Recognition of an HxlR Family Regulator by a Minibinder

Target, an HxlR family transcriptional regulator from Streptomyces: MTRRRQDSDVCGVTAAIAVVDGKWKTALLWLLESGPHRPAELRRRLPGLSEKVLTEALREMAADGLVHREVYDVLPPKTVYSLTAFGRELAEALAPLSDWGHRRLERLAEAARPAS

Starting binder, 80 residues: SEVLRMMREDQTDSQLDFAENLERKYRENGGKATEEELKELFEQFKKAYADVYMDASEEELRRKLKEFVEWFYKVEEEHQ

Predicted starting complex, target first:
């Protein structure tokens, strides 16, 4: 996969970041933490996410062992995605990083305010 | 169409586009399709449901398309 780094000295943080790199995978992890979702539901919850990008991201996340794809052979056919135990572990590990990120966004917003 | 109404909330854009094309061909051709139309529908079906049928052979996909079309026409006829 062209997005993945290969590095003989990769640390654990770098390895974790590699599996969630890109715009949408962390958001998908957070949504799936709340429960199983169909692809159409994920797109409705994430404005701007195209069907092609979603399909590709979910396929990659499944290959990385983060999500489980359940297929229902009904009419019309459908799939449902959920977190694996490993995917849930990653989502939990990212929570404090998310908190730090929100604080950074606050600092950027404060720096952008006009001088008072 | 009753099928499109059923699908609108739960299916992706490509899946809805496939069903809309199928409905249009049903209206225009009285439920009959040429070999070229079936080829077009097959390619759309394969693309729209690639996530569902990831490892299916072409033979399996054609069987699933036939099942979908038969189901579609049955539901549409029941709601005319």
């Amino acid at each position: 996969m062209t997005r993945r780094r290969q590095d003989s000295d990769v640390c654990g943080v770098t390895a974790a970041i590699a599996v969630v790199d890109g715009k949408w995978k962390t958001a998908l992890l957070w949504l799936l933490e709340s429960g199983p979702h169909r692809p159409a539901e994920l797109r409705r919850r994430l404005p701007g996410l195209s069907e092609k990008v979603l399909t590709e991201a979910l396929r990659e996340m499944a290959a990385d062992g983060l999500v489980h794809r359940e297929v229902y052979d009904v009419l019309p056919p459908k799939t449902v995605y959920s977190l694996t135990a490993f995917g849930r572990e990653l989502a939990e590990a990212l929570a404090p990083l998310s908190d730090w990120g929100h604080r950074r966004l606050e600092r950027l917003a404060e720096a952008a305010r006009p001088a008072s | 169409s009753e099928v499109l109404r059923m699908m609108r909330e739960d299916q992706t854009d490509s899946q809805l586009d496939f069903a809309e094309n199928l409905e249009r061909k049903y209206r225009e051709n009285g439920g009959k399709a040429t070999e070229e139309e079936l080829k077009e529908l097959f390619e759309q079906f394969k693309k729209a449901y690639a996530d569902v049928y990831m490892d299916a052979s072409e033979e399996e996909l054609r069987r699933k398309l036939k099942e979908f079309v038969e189901w579609f026409y049955k539901v549409e006829e029941e709601h005319q």

The target site has a helical portion, which includes Ala40, Arg43, Glu51, Thr55, Arg59 and Ala62, and a pair of strands bearing Arg69, Thr79 and Tyr81. The loop between the strands presents Asp73 and a nonpolar run of Leu75, Pro76 and Pro77. All structures and binding effects described here come from computation rather than measurement. Each step mutates the best design so far, called the parent sequence.

Step 1. F68W/W71F exchanges two aromatics in binder helix 4. Both touch target Leu75 and Pro76, and Phe68 also reaches Pro77. Judged against the parent sequence, the pair confers diminished predicted binding. Phe71 keeps its contacts, but Trp68 retains only Pro77, suggesting that the rearranged rings fit this loop less well.

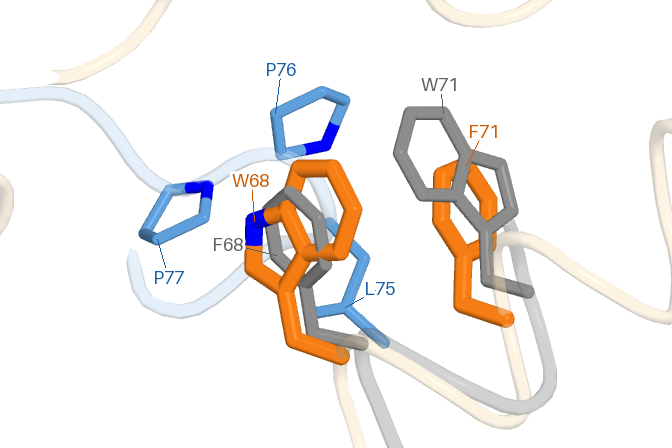
F68W/W71F beside target Leu75, Pro76 and Pro77, with old side chains gray, new ones orange and target residues blue. Each close-up shows one of several predicted models, with close polar atoms joined by dashes; the text counts only contacts that most of the models share.

Step 2. Q11L/M54W alters two binder loop residues: Gln11, which rests on target Pro76, and Met54, which rests on target Arg69. Modelled binding rises, and both mutations are carried forward. Leu11 only grazes target Ala40, whereas Trp54 spreads across target Arg59, Ala62 and Arg69, and binder Val52 gains a backbone hydrogen bond to Arg69. A broad indole suits the flat faces and aliphatic stems of arginines, making Trp54 the likelier contributor, although it is not tested alone.

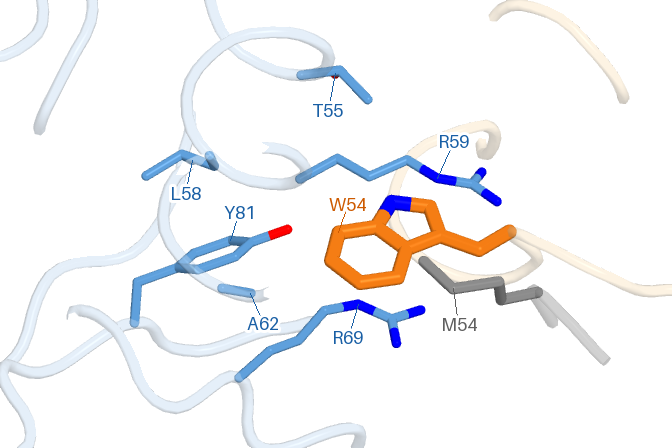
M54W among target Thr55, Leu58, Arg59, Ala62, Arg69 and Tyr81.

Step 3. Y49F removes the hydroxyl from a ring in binder helix 3 that lies against target Pro77. Predicted affinity stays at about the parent level, and the mutation is not kept. Phe49 makes the same contact, so the hydroxyl appears dispensable.

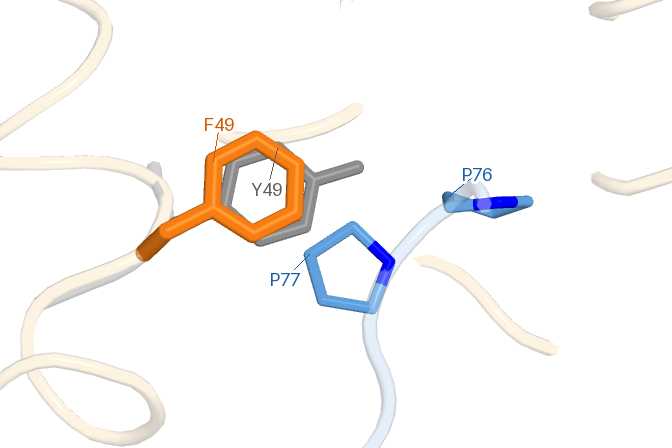
Y49F near target Pro76 and Pro77.

Step 4. W54D puts a short acid in place of the binder indole covering target Arg59, Ala62 and Arg69. Relative to the parent sequence, it confers weaker computed binding. Asp54 forms a salt bridge with Arg69, but the broad packing disappears, as does the backbone hydrogen bond from binder Val52. An exposed ion pair seems a poor exchange for that buried surface.

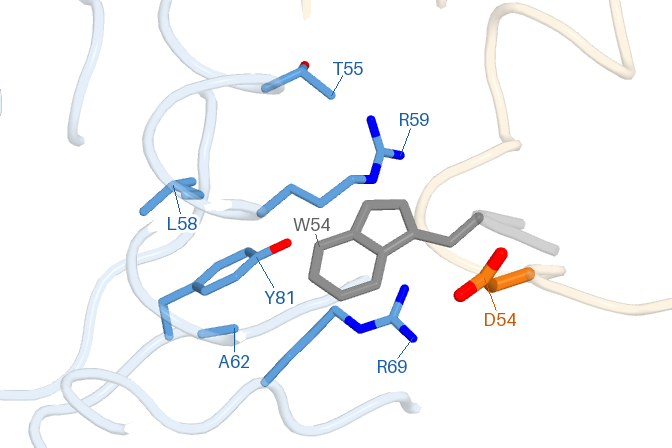
W54D facing target Arg59, Ala62, Arg69 and their neighbors.

Step 5. W54V/W71S replaces that same tryptophan along with binder Trp71, which leans on target Leu75 and Pro76. Binding drops sharply in the model. No reliable bound arrangement emerges, so new contacts cannot be described. Shrinking large side chains at two separate patches plausibly removes too much packing, but their shares are unknown.

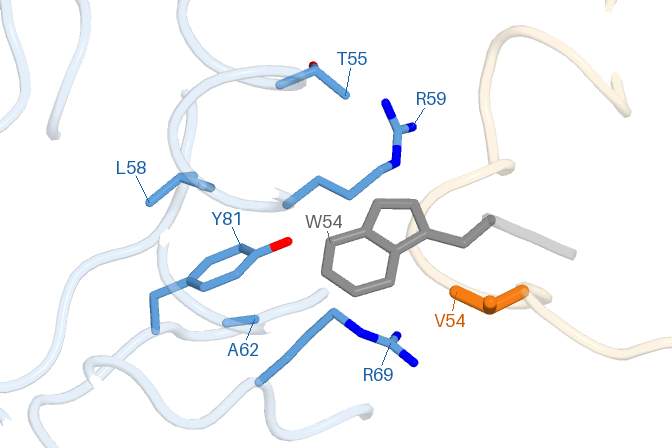
W54V with target Arg59, Ala62, Arg69 and surrounding residues.

Step 6. W54D/F68W combines the aspartate with a larger ring at binder Phe68, which spans target Leu75 to Pro77. Predicted affinity is greatly diminished from the parent sequence. Asp54 again pairs with target Arg69 and Trp68 touches the whole nonpolar run, but binder Thr12 loses target Glu51. The decline exceeds that of W54D alone, suggesting that the extra bulk at position 68 disturbs the fit.

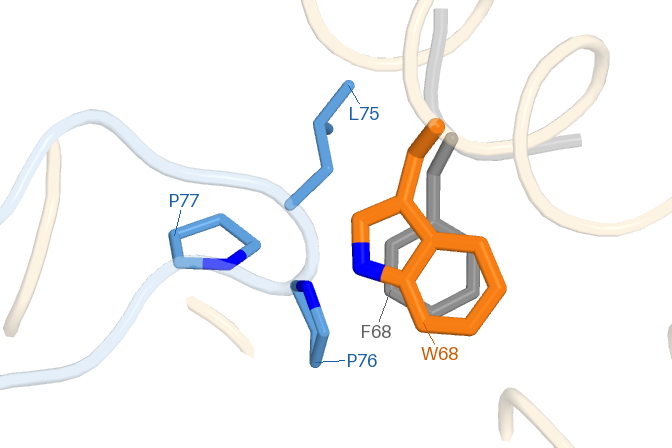
F68W against target Leu75, Pro76 and Pro77.

Step 7. K64Y replaces a lysine in binder helix 4 that forms a salt bridge with target Asp73. The mutation confers essentially no change in predicted binding and is set aside. Tyr64 finds no lasting partner, so the original ion pair probably contributes little.

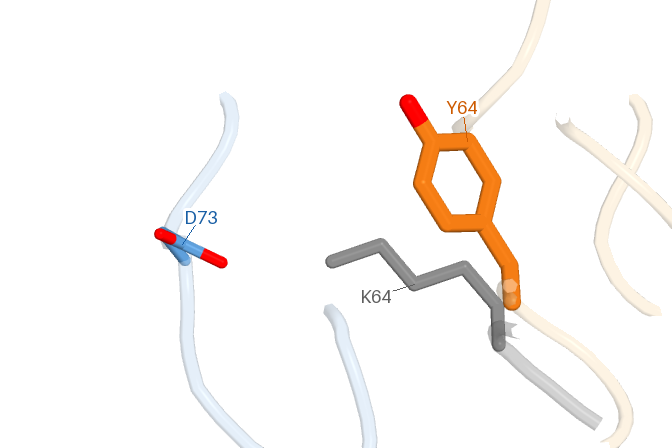
K64Y and target Asp73.

Step 8. L22F/W54E changes Leu22 in binder helix 2, which has no persistent target contact, and Trp54, which covers target Arg59, Ala62 and Arg69. Modelled binding falls steeply. The complex is too uncertain to interpret. Losing the indole is a likely cause, and Phe22 may also perturb the binder's fold.

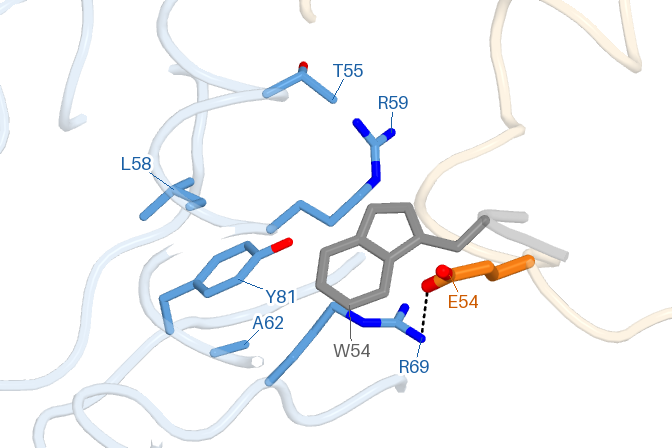
W54E near target Arg59, Ala62, Arg69 and adjacent residues.

Step 9. E9F/D51Y places aromatics at binder Glu9, whose backbone bonds to target Arg44, and at Asp51 in binder helix 3, which hydrogen bonds to target Thr79 and, through backbone, Arg69. Affinity is predicted to be lower than the parent's. Phe9 preserves the backbone bond. Tyr51 reaches target Pro39, Glu51, Leu54 and Thr55 but gives up the bond to Thr79. Added contacts evidently need not help, perhaps because the ring displaces a well-placed polar group.

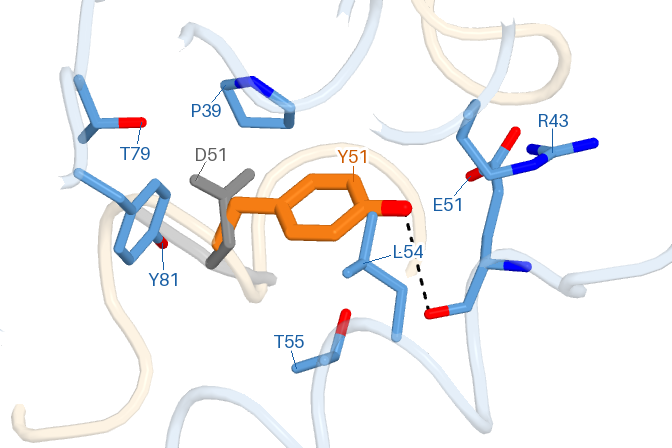
D51Y among target Pro39, Arg43, Glu51, Leu54, Thr55, Thr79 and Tyr81.

Step 10. Y49F/Y53K alters two binder tyrosines that touch target Pro77, one in helix 3 and one in the following loop. Compared with the parent sequence, the pair confers much weaker predicted binding. No dependable complex is obtained. Since Y49F alone is tolerated, Y53K is implicated: lysine may replace the ring poorly against proline, and it adds positive charge near the target's arginines.

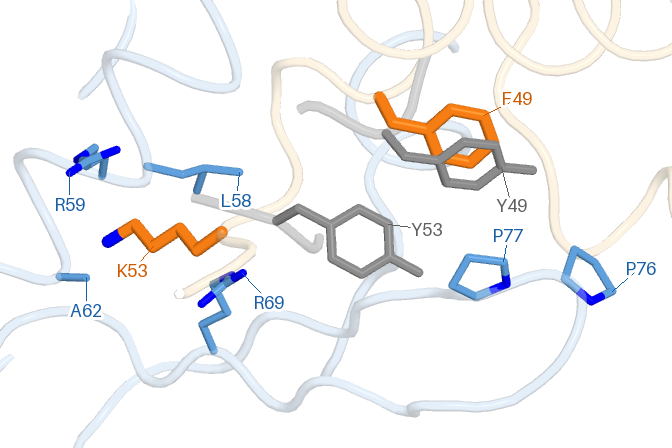
Y49F/Y53K laid onto the earlier design's pose, with target Pro76, Pro77, Arg59 and Arg69 among the residues drawn.

Step 11. S14V/D51E changes Ser14 in binder helix 2, which hydrogen bonds to target Glu51, and lengthens binder Asp51, the partner of target Arg69 and Thr79. Computed binding holds roughly steady, and the parent sequence stands. Val14 keeps the backbone bond and replaces the hydroxyl's bond with packing. The new binder glutamate retains Thr79, bonds to target Tyr81 and forms a salt bridge with Arg69, while binder Val52 loses some packing. Gains and losses may cancel.

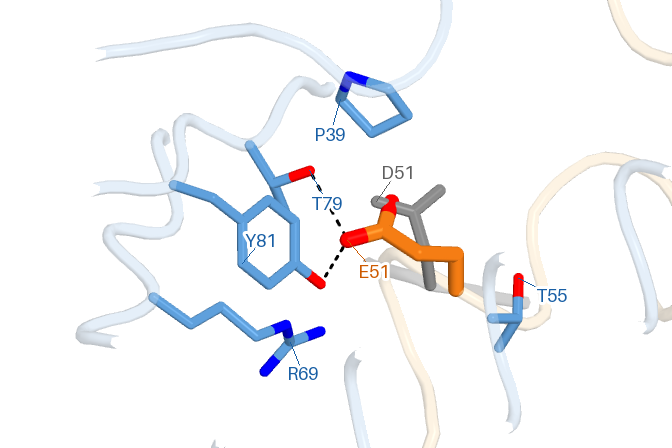
D51E with target Pro39, Thr55, Arg69, Thr79 and Tyr81.

Step 12. E9I/V52S replaces binder Glu9, backbone-bonded to target Arg44, and Val52 in binder helix 3, which nestles against target Pro77, Lys78 and Thr79. Predicted affinity is diminished. Both positions keep their backbone hydrogen bonds, but Ser52 trades its nonpolar contacts for a hydrogen bond to Thr79. The lost packing is the more evident explanation, though Ile9 may contribute.

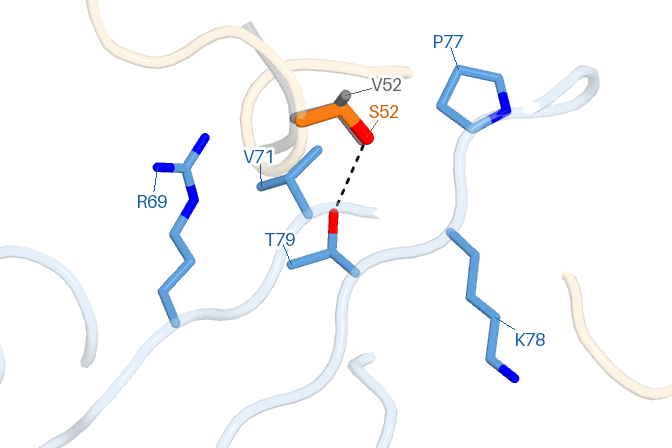
V52S beside target Arg69, Val71, Pro77, Lys78 and Thr79.

Step 13. T12S removes a methyl group from a binder loop residue that touches target Ala40 and hydrogen bonds to target Glu51. Against the parent sequence, it confers no appreciable change in modelled binding and is not adopted. Ser12 merely brushes Glu51, which suggests that the threonine's contacts are of modest value.

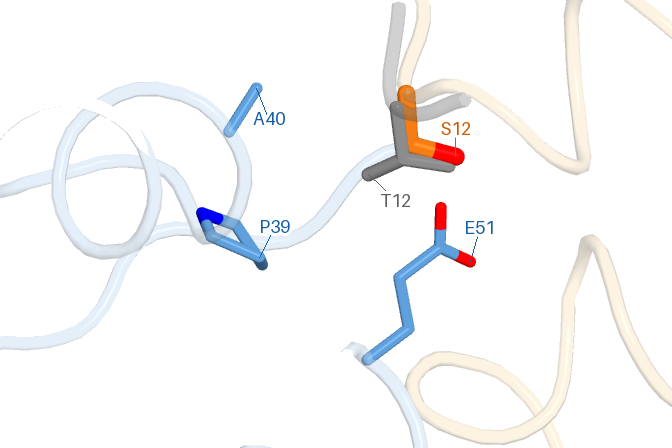
T12S near target Pro39, Ala40 and Glu51.

Step 14. L11S/F68H introduces polar residues at binder Leu11, which skims target Ala40, and binder Phe68, which spans target Leu75 to Pro77. Binding rises in the model, and this variant becomes the parent sequence. Ser11 still only skims Ala40, His68 rests on Pro76, and binder Trp54 gains target Leu58. The contacts do not readily explain the improvement, and neither mutation can be credited separately.

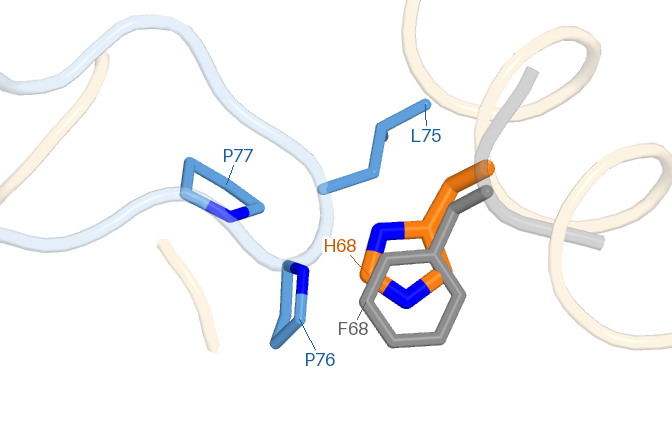
F68H alongside target Leu75, Pro76 and Pro77.

Step 15. E20L replaces a glutamate in binder helix 2 that has no regular contact with the target. Predicted affinity is retained, and the parent sequence is unchanged. Leu20 likewise makes no lasting contact, consistent with a position outside the interface.

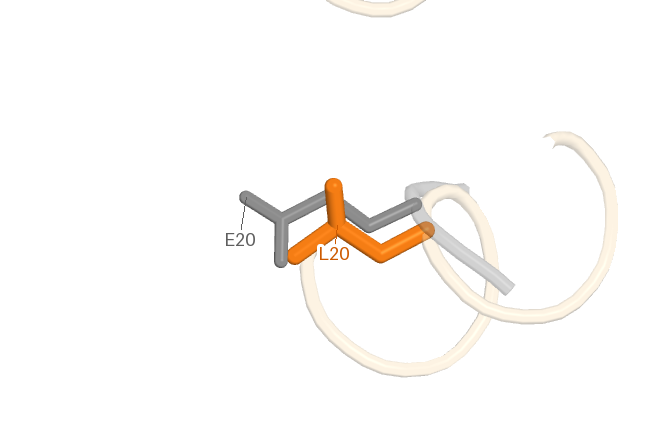
E20L, with no target residue close enough to be drawn.

Step 16. Y49V/E67W changes binder Tyr49, which lies on target Pro77, and Glu67 in binder helix 4, which lies on target Leu75. Judged against the parent sequence, the pair confers greatly diminished predicted binding. Neither new residue stays in contact with the target. Given the tolerance for Phe49, valine may be too short to do the ring's job, but Trp67 could also be responsible.

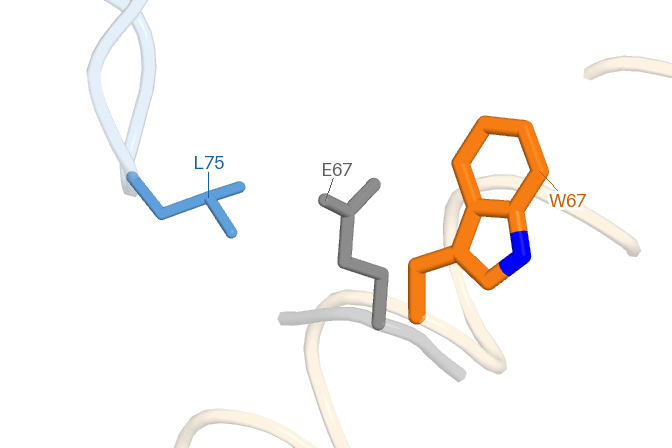
E67W and target Leu75.

Step 17. M6A/W54E shortens Met6 in binder helix 1, which makes no sustained target contact, and replaces Trp54, now touching target Leu58, Arg59, Ala62, Arg69 and Tyr81. Modelled binding drops. Ala6 remains unengaged, while Glu54 forms salt bridges with both arginines and binder Asp55 loses its own with Arg59. As with aspartate, charge pairing appears unable to replace the indole's packing.

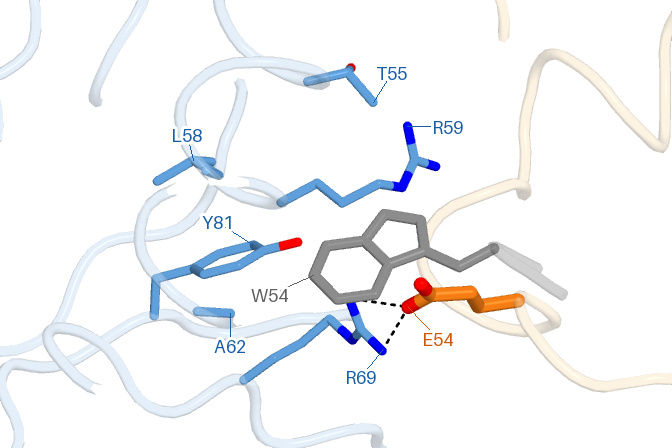
W54E amid target Thr55, Leu58, Arg59, Ala62, Arg69 and Tyr81.

Step 18. R8Y replaces an arginine in binder helix 1 that has no stable target partner. Predicted affinity improves over the parent sequence, and the mutation is kept. Tyr8 settles against target Pro76. At target Arg38, binder Glu9 gains a backbone hydrogen bond while binder Asp10 loses a salt bridge. Aromatic faces associate well with proline rings, a likely source of the gain; removing a positive charge near a basic site may also help.

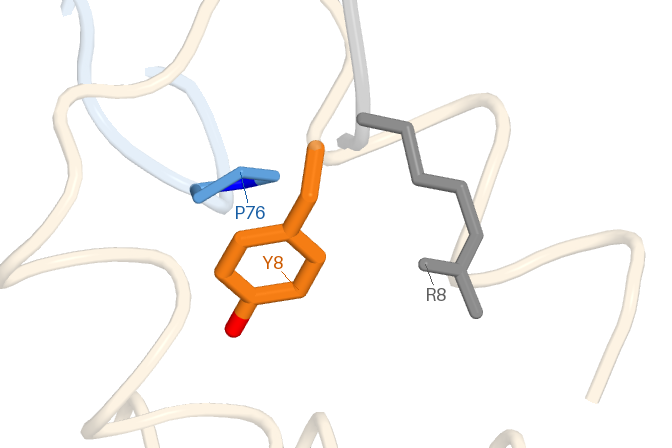
R8Y beside target Pro76, with the old binder laid onto the new pose.

Step 19. D55R/E67R reverses the charges of binder loop residue Asp55, paired with target Arg59, and binder Glu67, which touches target Leu75. Relative to the parent sequence, it confers far weaker computed binding. Binder Arg67 keeps Leu75 and forms a salt bridge with target Asp73, but binder Arg55 finds no partner and Trp54 loses its backbone bond to Arg59. Repulsion between Arg55 and the target's arginines is a plausible cause, though the mutations are not separated.

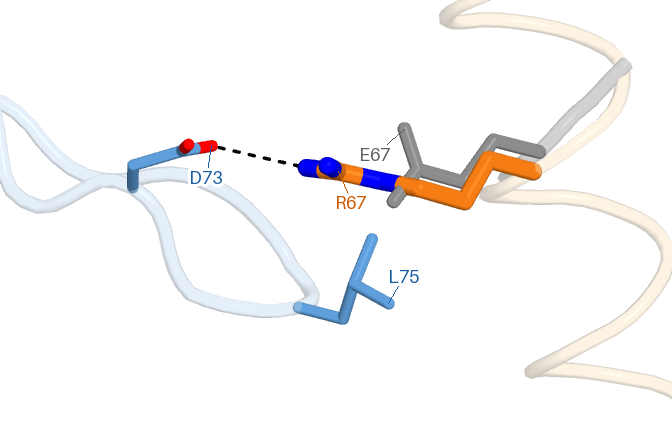
E67R with target Asp73 and Leu75.

The best design is that of step 18, which differs from the start by R8Y/Q11S/M54W/F68H. Its predicted binding is far better than that of the starting binder, and its interface is modelled with confidence.

Final sequence: SEVLRMMYEDSTDSQLDFAENLERKYRENGGKATEEELKELFEQFKKAYADVYWDASEEELRRKLKEHVEWFYKVEEEHQ

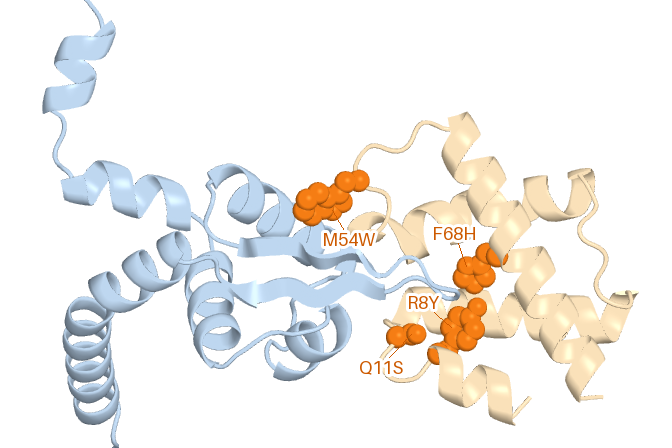
The whole final complex, with the target pale blue, the binder pale orange and side chains that differ from the start as orange spheres.

The predictions favor aromatic coverage of two target patches. On the surface formed by Arg59, Ala62, Arg69 and Tyr81, they favor tryptophan at binder position 54. Around Leu75, Pro76 and Pro77, they favor binder Tyr8, Trp71, tyrosine or phenylalanine at 49, and a modestly sized ring such as histidine at 68. Binder Tyr53 and the nonpolar Val52 also appear worth preserving, although much of this evidence comes from paired mutations.

Polar contacts complete the modelled interface. An acid at binder position 51 bonds to target Thr79, binder Asp55 pairs with target Arg59, and binder Asp13, never varied, pairs with target Arg43. Binder positions 12, 20 and 64 tolerate the substitutions tried. The predictions argue against small or acidic residues at 54, tryptophan at 68, tyrosine at 51, and new positive charges at 53 or 55. Above all, they discourage giving up broad packing to gain a salt bridge.